Stepwise changes to a nanobody against a YdeI/OmpD-associated family protein

The target was a YdeI/OmpD-associated family protein from Undibacterium, possibly a single domain of it.

Target sequence: MKSKISGGLVHELPFDFARTLTEKDVINIWEELTPIGRNEFICWVEDAKQEKTRTKRIVRAVEELLDGKKRPCCWVGCIHRTDKKPSKWQQDVLMDKKPYKSGAK

Starting nanobody, numbered sequentially: QVQLVESGGGLVQAGGSLRLSCAASGRTLSNGANGWFRQAPGKERDIVAAIIWGGGRTYYADSVKGRFTISRDNAKNTVYLQMNSLKPEDTAVYYCNALIDDYDKNDYYESWGQGTQVTVSS

Co-folded model of the target and the binder:
């Protein structure tokens, strides 16, 4: 069966996130995102250190998708691209200031 | 394509204030990431303040925290840098930066303004 939901640029969609997208009936909204947009949500979810935080981020991502957002509100940006040289902005803001701590949001 | 034009620079006494503006045309800034960078003579261009993708969160270099404020007015398609309590060490050319989604290429591109000089005298 080939019912795989689209991932991001460098991040594949993990099973728990995919299950929640399906259960909340937001697959169409998710598939309308750009690959960059999906990648940022996945990267944000995967950045969680604790399972409780990860679950909250998955739920929050669905809420933001239903609200029409195309990017996660509290994510600084993916640093895992190997297919493109980082911009000066990405290097100075994302890479030189890591790890970013987003707090309880 | 986006064009960025900085304004608001000039000569100011230490302790004074300036507000830099970065007006964008061609593309909206609302879904992009933005930053102010500065370059002093003989140094590399360094981050001063940034607005992060998606959420409007802000970041500041340690040397400017509490003195500088970055903001974005989406209706005017403009990014600002409010600079208070200026010091001679803040003397530099200040550059506006934007990362803008390129939906045609499923990517982003980076654009820079031409810069505006800020000079802080003691």
């Amino acid at each position: 069966m080939k019912s795989k939901i689209s991932g991001g640029l460098v991040h594949e969609l993990p099973f728990d996130f995919a299950r929640t997208l399906t259960e909340k009936d937001v697959i169409n909204i998710w598939e309308e995102l750009t690959p960059i947009g999906r990648n940022e949500f996945i990267c944000w979810v995967e950045d969680a250190k604790q399972e409780k935080t990860r679950t909250k981020r998955i739920v929050r991502a669905v809420e933001e998708l239903l609200d029409g957002k195309k990017r996660p509100c509290c994510w600084v940006g993916c640093i895992h691209r190997t297919d493109k040289k980082p911009s000066k902005w990405q290097q100075d803001v994302l890479m030189d200031k890591k790890p970013y701590k987003s707090g309880a949001k | 394509q986006v064009q960025l034009v900085e304004s608001g620079g000039g000569l100011v006494q230490a302790g004074g204030s300036l507000r830099l503006s970065c007006a964008a045309s061609g593309r909206t800034l609302s879904n992009g990431a933005n930053g102010w960078f500065r370059q002093a003579p003989g140094k590399e261009r360094d981050i001063v303040a940034a607005i992060i993708w998606g959420g409007g969160r802000t970041y500041y270099a340690d040397s400017v925290k509490g003195r500088f404020t970055i903001s974005r007015d989406n209706a005017k398609n403009t990014v600002y840098l409010q600079m208070n309590s200026l010091k001679p060490e803040d003397t530099a050319v200040y550059y506006c930066n934007a990362l803008i989604d390129d939906y045609d290429k499923n990517d982003y591109y980076e654009s820079w303004g031409q810069g505006t000089q800020v000079t802080v005298s003691s």

All structures and binding outcomes here are computed predictions, and none was measured experimentally.

Step 1. The first changes were I51F and I52F, in the binder's CDR2. I51 only grazed target W89, while I52 packed against target V76 and W89. The variant ranked far lower than the starting design, which remained the incumbent, the best design so far. It had no reliable binding pose, so new contacts could not be assigned. Adjacent phenyl rings may have been too bulky for space that the isoleucines had fitted.

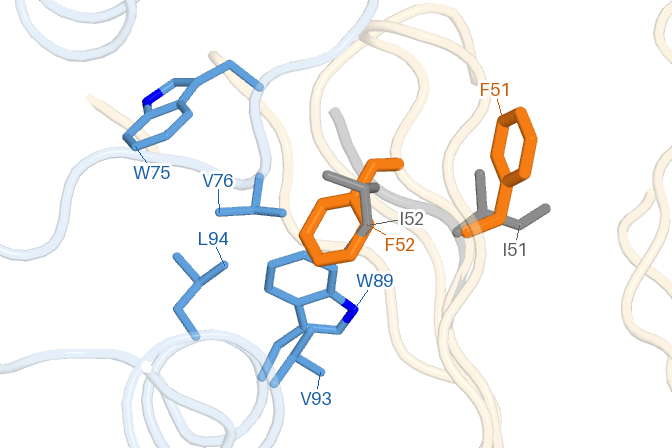
Binder I51F and I52F, overlaid on the earlier pose near target V76 and W89, with old side chains gray, new ones orange and target residues blue. Dashes in these pictures mark polar contacts in a single prediction; a bond that most other predictions lack is treated as absent in the text.

Step 2. L99R was combined with N106E, both in CDR3. L99 had rested on target W89 and Q90, and N106 had brushed target I36. This pair was expected to be a much weaker binder than the incumbent, and it could not be placed with confidence. Arginine may have brought a poorly solvated charge into a contact suited to leucine, though the glutamate could also have contributed.

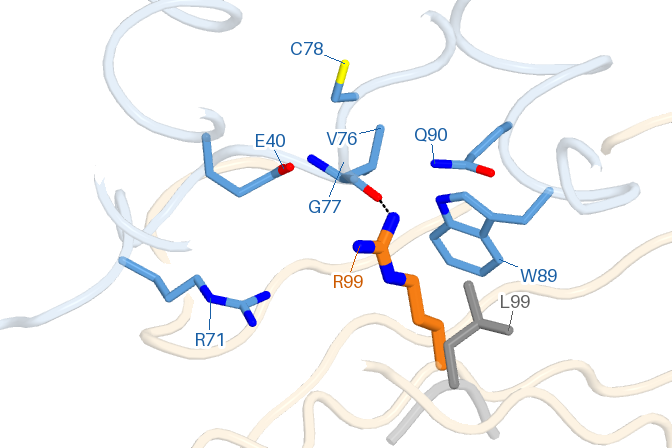
Binder L99R among target residues including V76, W89 and Q90.

Step 3. N97W and N106W introduced tryptophans into CDR3, where N97 lay against target W89 and N106 lightly touched target I36. The design ranked lower than the incumbent. Its pose was uncertain. An indole is far larger than an asparagine side chain, so crowding at either site was a plausible cause.

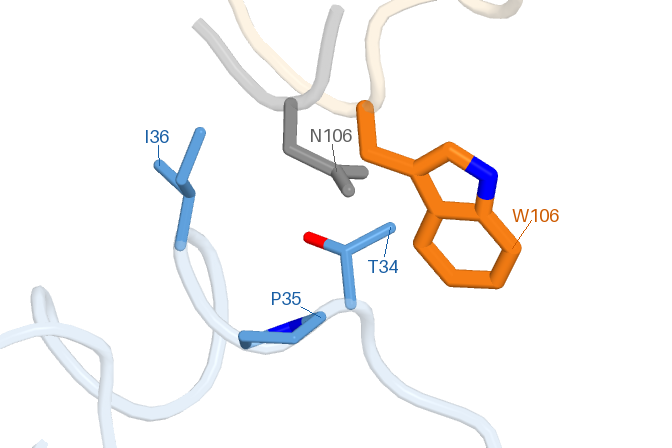
Binder N106W beside target T34, P35 and I36.

Step 4. Y103F and N106L altered CDR3 residues that made only glancing contact, with target T34 and I36 respectively. The model predicted a weaker binder and settled on no dependable pose. Such light contacts did not explain the loss, although both changes removed polar groups that might have supported the loop or favored exposure to water.

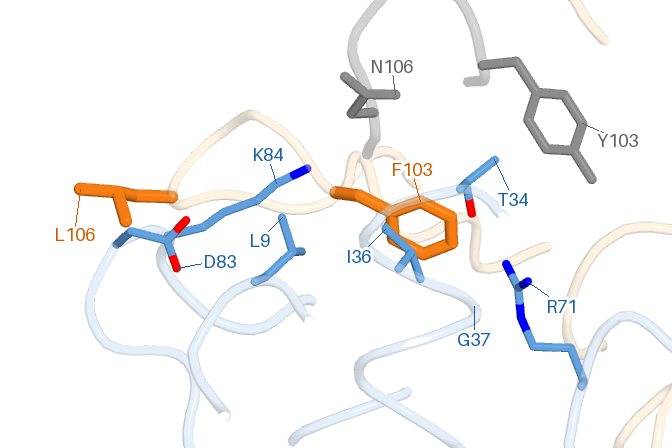
Binder Y103F and N106L, overlaid on the earlier pose near target T34, I36 and R71.

Step 5. Next came D107G and Y108H in CDR3. D107 formed salt bridges with target R81 and K84. Y108 packed against target K84 and Q90, hydrogen-bonded to Q90, and bonded to K84 through its own backbone. The result ranked far below the incumbent, and no convincing complex emerged. Glycine removed the carboxylate facing a basic patch and histidine shortened the aromatic side chain, either of which could have loosened the loop's hold.

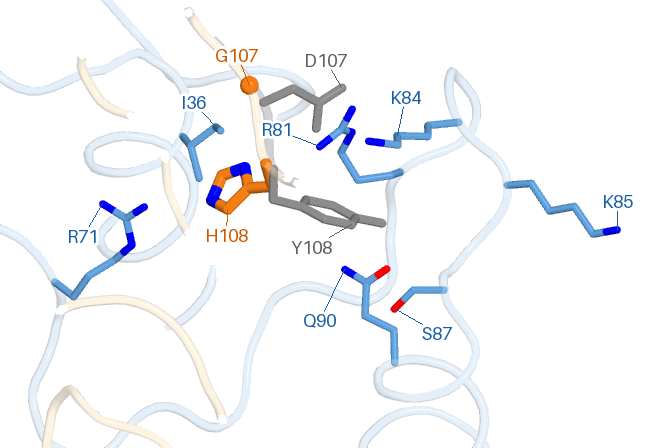
Binder D107G and Y108H with target R81, K84 and Q90.

Step 6. A50L in CDR2 was paired with Y108I. A50 sat against target W89 and V93, and Y108 engaged target K84 and Q90 as before. Weaker binding was expected than for the incumbent. The pose was unresolved, but leucine may have overfilled the space occupied by alanine's methyl group, and isoleucine offered neither the ring nor the hydroxyl of tyrosine.

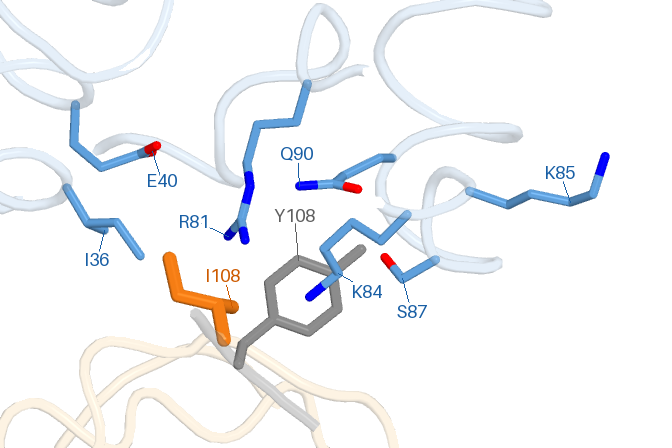
Binder Y108I near target K84, S87 and Q90.

Step 7. G35K in CDR1 accompanied L99M. G35 was in marginal contact with target W89, and L99 packed against target W89 and Q90. This variant ranked much lower and lacked a trustworthy pose. A lysine where there had been no side chain could have obstructed W89 or disturbed the nanobody's fold. Methionine was the milder substitution chemically, but its effect was not separable.

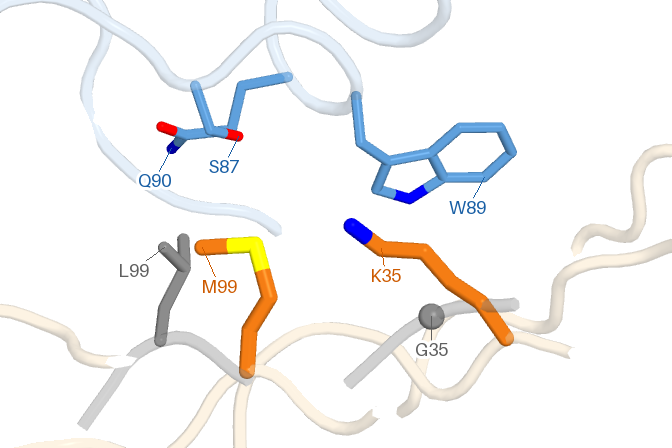
Binder G35K and L99M around target S87, W89 and Q90.

Step 8. The changes were N31L in CDR1 and Y59D in CDR2. N31 had no consistent contact with the target, whereas Y59 lay against target K97. The design was expected to be a stronger binder and became the incumbent, carrying both changes forward. In a shifted pose, L31 grazed target R71, C74 and W75, D59 made no steady contact, and binder D107 gained packing against target I36. The gain may have come from the repositioning more than from the slight new leucine contacts, and neither change could be credited alone.

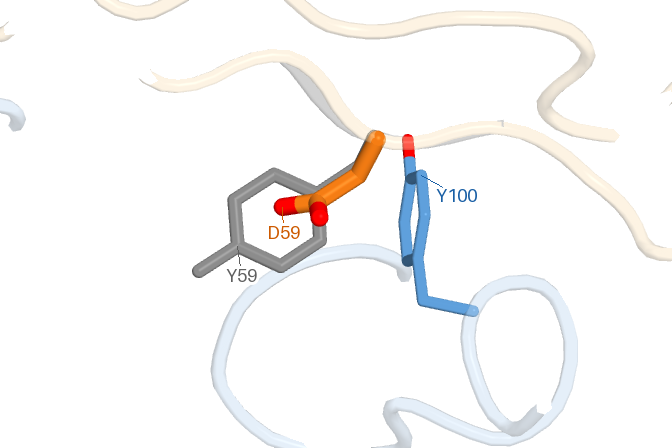
Binder Y59D near target Y100, with the earlier binder overlaid on the new pose.

Step 9. D101E and Y108P were made in CDR3 of the new incumbent. D101 packed against target R71 and formed a salt bridge with it. Y108 now lay on target E40 and kept its backbone hydrogen bond to target K84. The ranking fell sharply, and the model could not place the variant reliably. Proline lacks an amide hydrogen and restricts the backbone, which may have upset the K84 contact, while the longer glutamate may have met R71 less well.

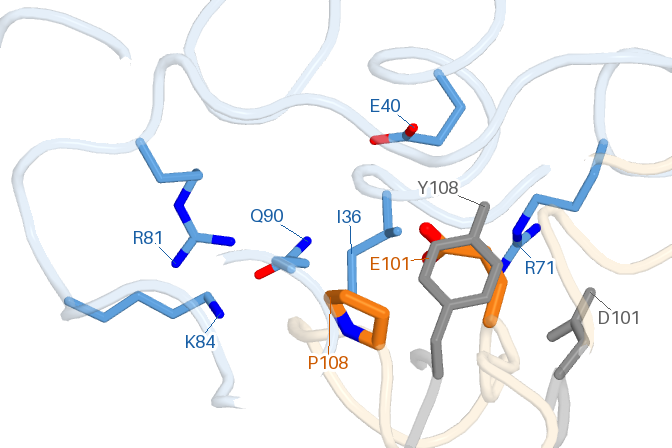
Binder D101E and Y108P with target E40, R71 and K84.

Step 10. A50L was tried with R57G, also in CDR2. A50 still contacted target W89 and V93, and R57 had no stable partner on the target. A much weaker binder was predicted, with no well-defined pose. Both designs containing L50 had thus lost ground, consistent with limited room beside W89, although glycine might also have made CDR2 too flexible.

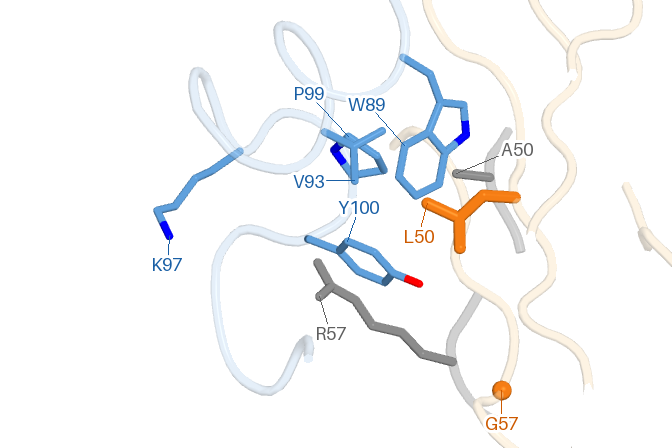
Binder A50L and R57G near target W89, V93 and Y100.

Step 11. N97G was combined with D107E. N97 packed against target W89. D107 touched target I36 and paired with target R81 and K84, while lying near the like charge of target D83. Against the incumbent, the variant ranked far lower. Its pose was indeterminate. Glutamate preserved the charge, but its extra reach may have suited this mixed-charge site poorly, and glycine may have destabilized the base of CDR3.

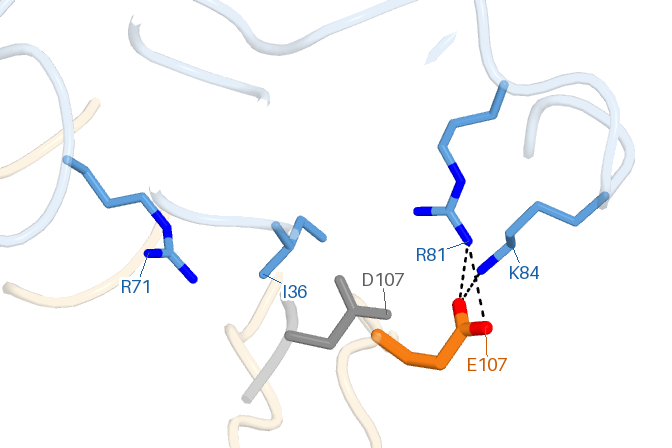
Binder D107E with target I36, R81 and K84.

Step 12. D107T and Y108E replaced the aspartate that bridged target R81 and K84 and the tyrosine that contacted target E40 and K84. The variant was expected to bind far more weakly, and it yielded no credible pose. Threonine could not form the salt bridges, and the new glutamate may have been repelled by target E40. Every replacement tried at either position had accompanied a loss, though always alongside another change.

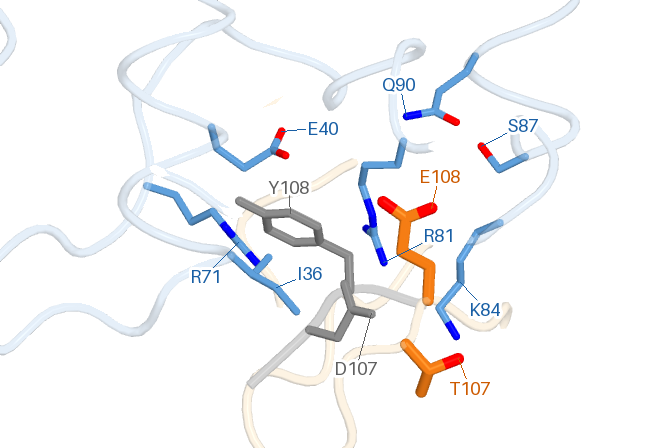
Binder D107T and Y108E near target E40, R81 and K84.

Step 13. N34Q in CDR1 was paired with D59V. The backbone of N34 hydrogen-bonded to target W89, and D59 had no lasting target contact. This design ranked below the incumbent. Q34 merely brushed W89, and V59 packed against target Y100. Binder A50 lost its contact with target V93, and binder N97 lost its contact with W89. The new valine contact apparently did not offset the missing hydrogen bond and the looser fit around W89.

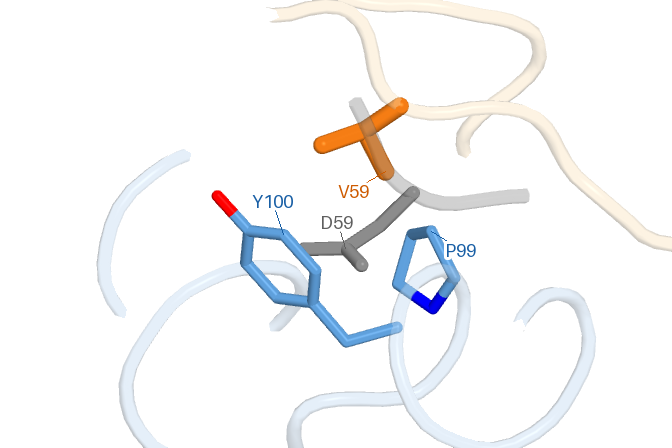
Binder D59V beside target P99 and Y100.

Step 14. L31S and A33V both fell in CDR1. L31 lightly touched target R71, C74 and W75, while A33 nestled against target V76 and W89. The expected result was a far weaker binder, for which no pose was dependable. A branched valine may not have fitted where alanine did, and serine gave up leucine's nonpolar surface.

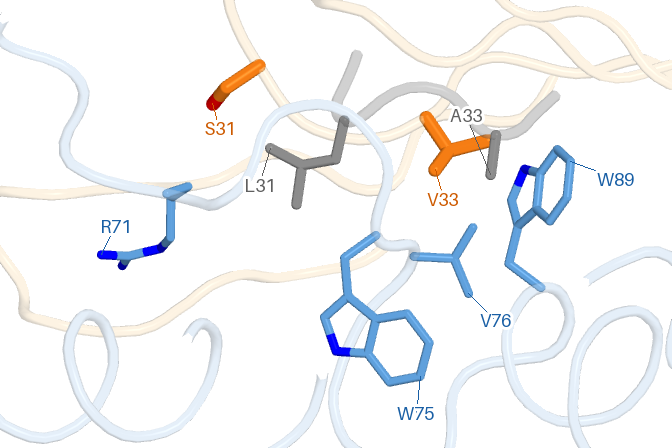
Binder L31S and A33V with target R71, W75, V76 and W89.

Step 15. G54R in CDR2 was combined with E110Y in CDR3. G54 grazed target C74. E110 packed against target S87 and K88 and hydrogen-bonded to the backbone of target K88 and W89. The variant ranked far higher and became the incumbent, with both changes retained. R54 packed against C74, while Y110 lay against target S87, W89 and Q90 and hydrogen-bonded to the backbone of target V76. Binder L99 gained contact with V76, binder N106 bonded to the backbone of target T34 and packed against target G37, and binder N97 lost contact with W89. Tyrosine plausibly suited this site by combining a ring for packing with a hydroxyl for bonding, but the arginine may have shared in the gain.

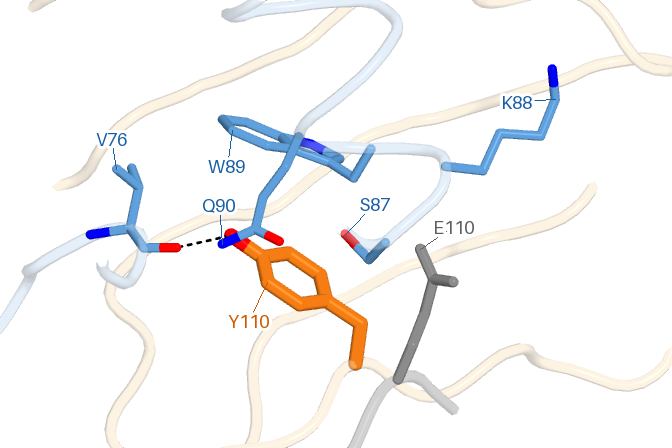
Binder E110Y among target V76, S87, K88, W89 and Q90.

Step 16. N34V and Y110L were then introduced. N34 had its backbone hydrogen bond to target W89, and Y110 spanned target V76, S87, W89 and Q90. The design was expected to be a much weaker binder than the incumbent and was discarded. No reliable pose was found. Leucine could not supply tyrosine's side-chain hydrogen bond, and valine, like glutamine earlier, may have displaced the backbone at position 34.

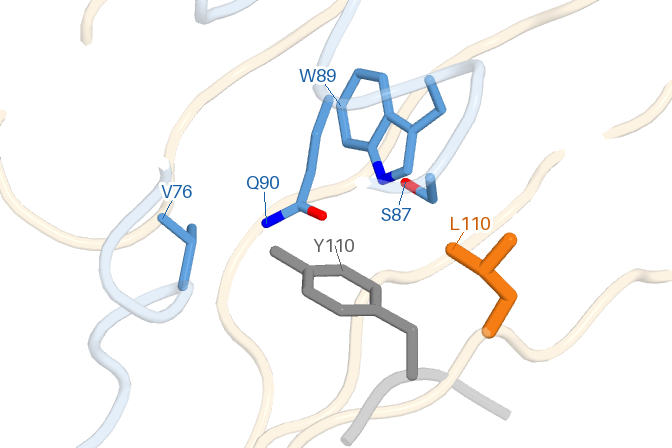
Binder Y110L with target V76, S87, W89 and Q90.

The best design overall came from step 15 and carried N31L, G54R, Y59D and E110Y. It ranked far higher than the starting nanobody, and its interface was predicted with confidence.

Final sequence: QVQLVESGGGLVQAGGSLRLSCAASGRTLSLGANGWFRQAPGKERDIVAAIIWRGGRTDYADSVKGRFTISRDNAKNTVYLQMNSLKPEDTAVYYCNALIDDYDKNDYYYSWGQGTQVTVSS

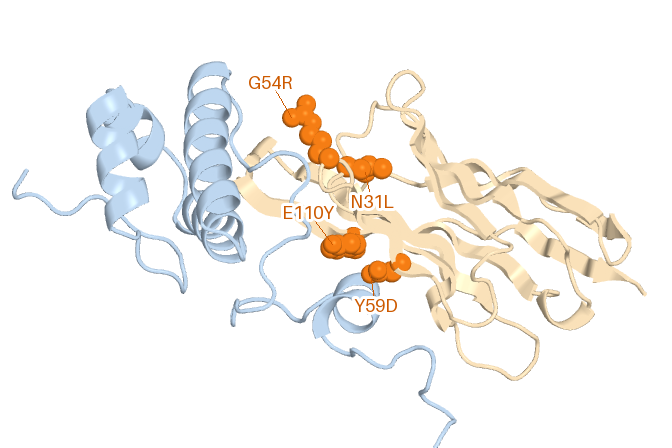
The final complex, with the target pale blue, the binder pale orange and side chains that differ from the start as orange spheres.

The predictions favored a close fit around target W89 and V76. On the binder, this meant small alanines at 33 and 50, aliphatic I52 and L99, N34 with its backbone hydrogen bond, and a tyrosine at 110 able both to pack and to bond. Framework residues F37, R45, I47 and W112 together covered target K88, W89, D92 and V93, while binder W53 and R54 rested on target C74.

Elsewhere in CDR3, the predictions favored short acidic side chains opposite basic ones, with binder D101 facing target R71 and binder D107 facing target R81 and K84. Binder N106 supplied a small polar side chain at target T34. Binder Y108 packed against target E40, R71 and G77 and hydrogen-bonded to target C78, K84 and Q90.

The predictions disfavored added bulk at binder positions 33, 35 and 50 to 52, longer acids at 101 and 107, and replacement of N34, N97, L99, N106, D107, Y108 or Y110. Because every step combined two changes, these preferences remain inferences about individual positions.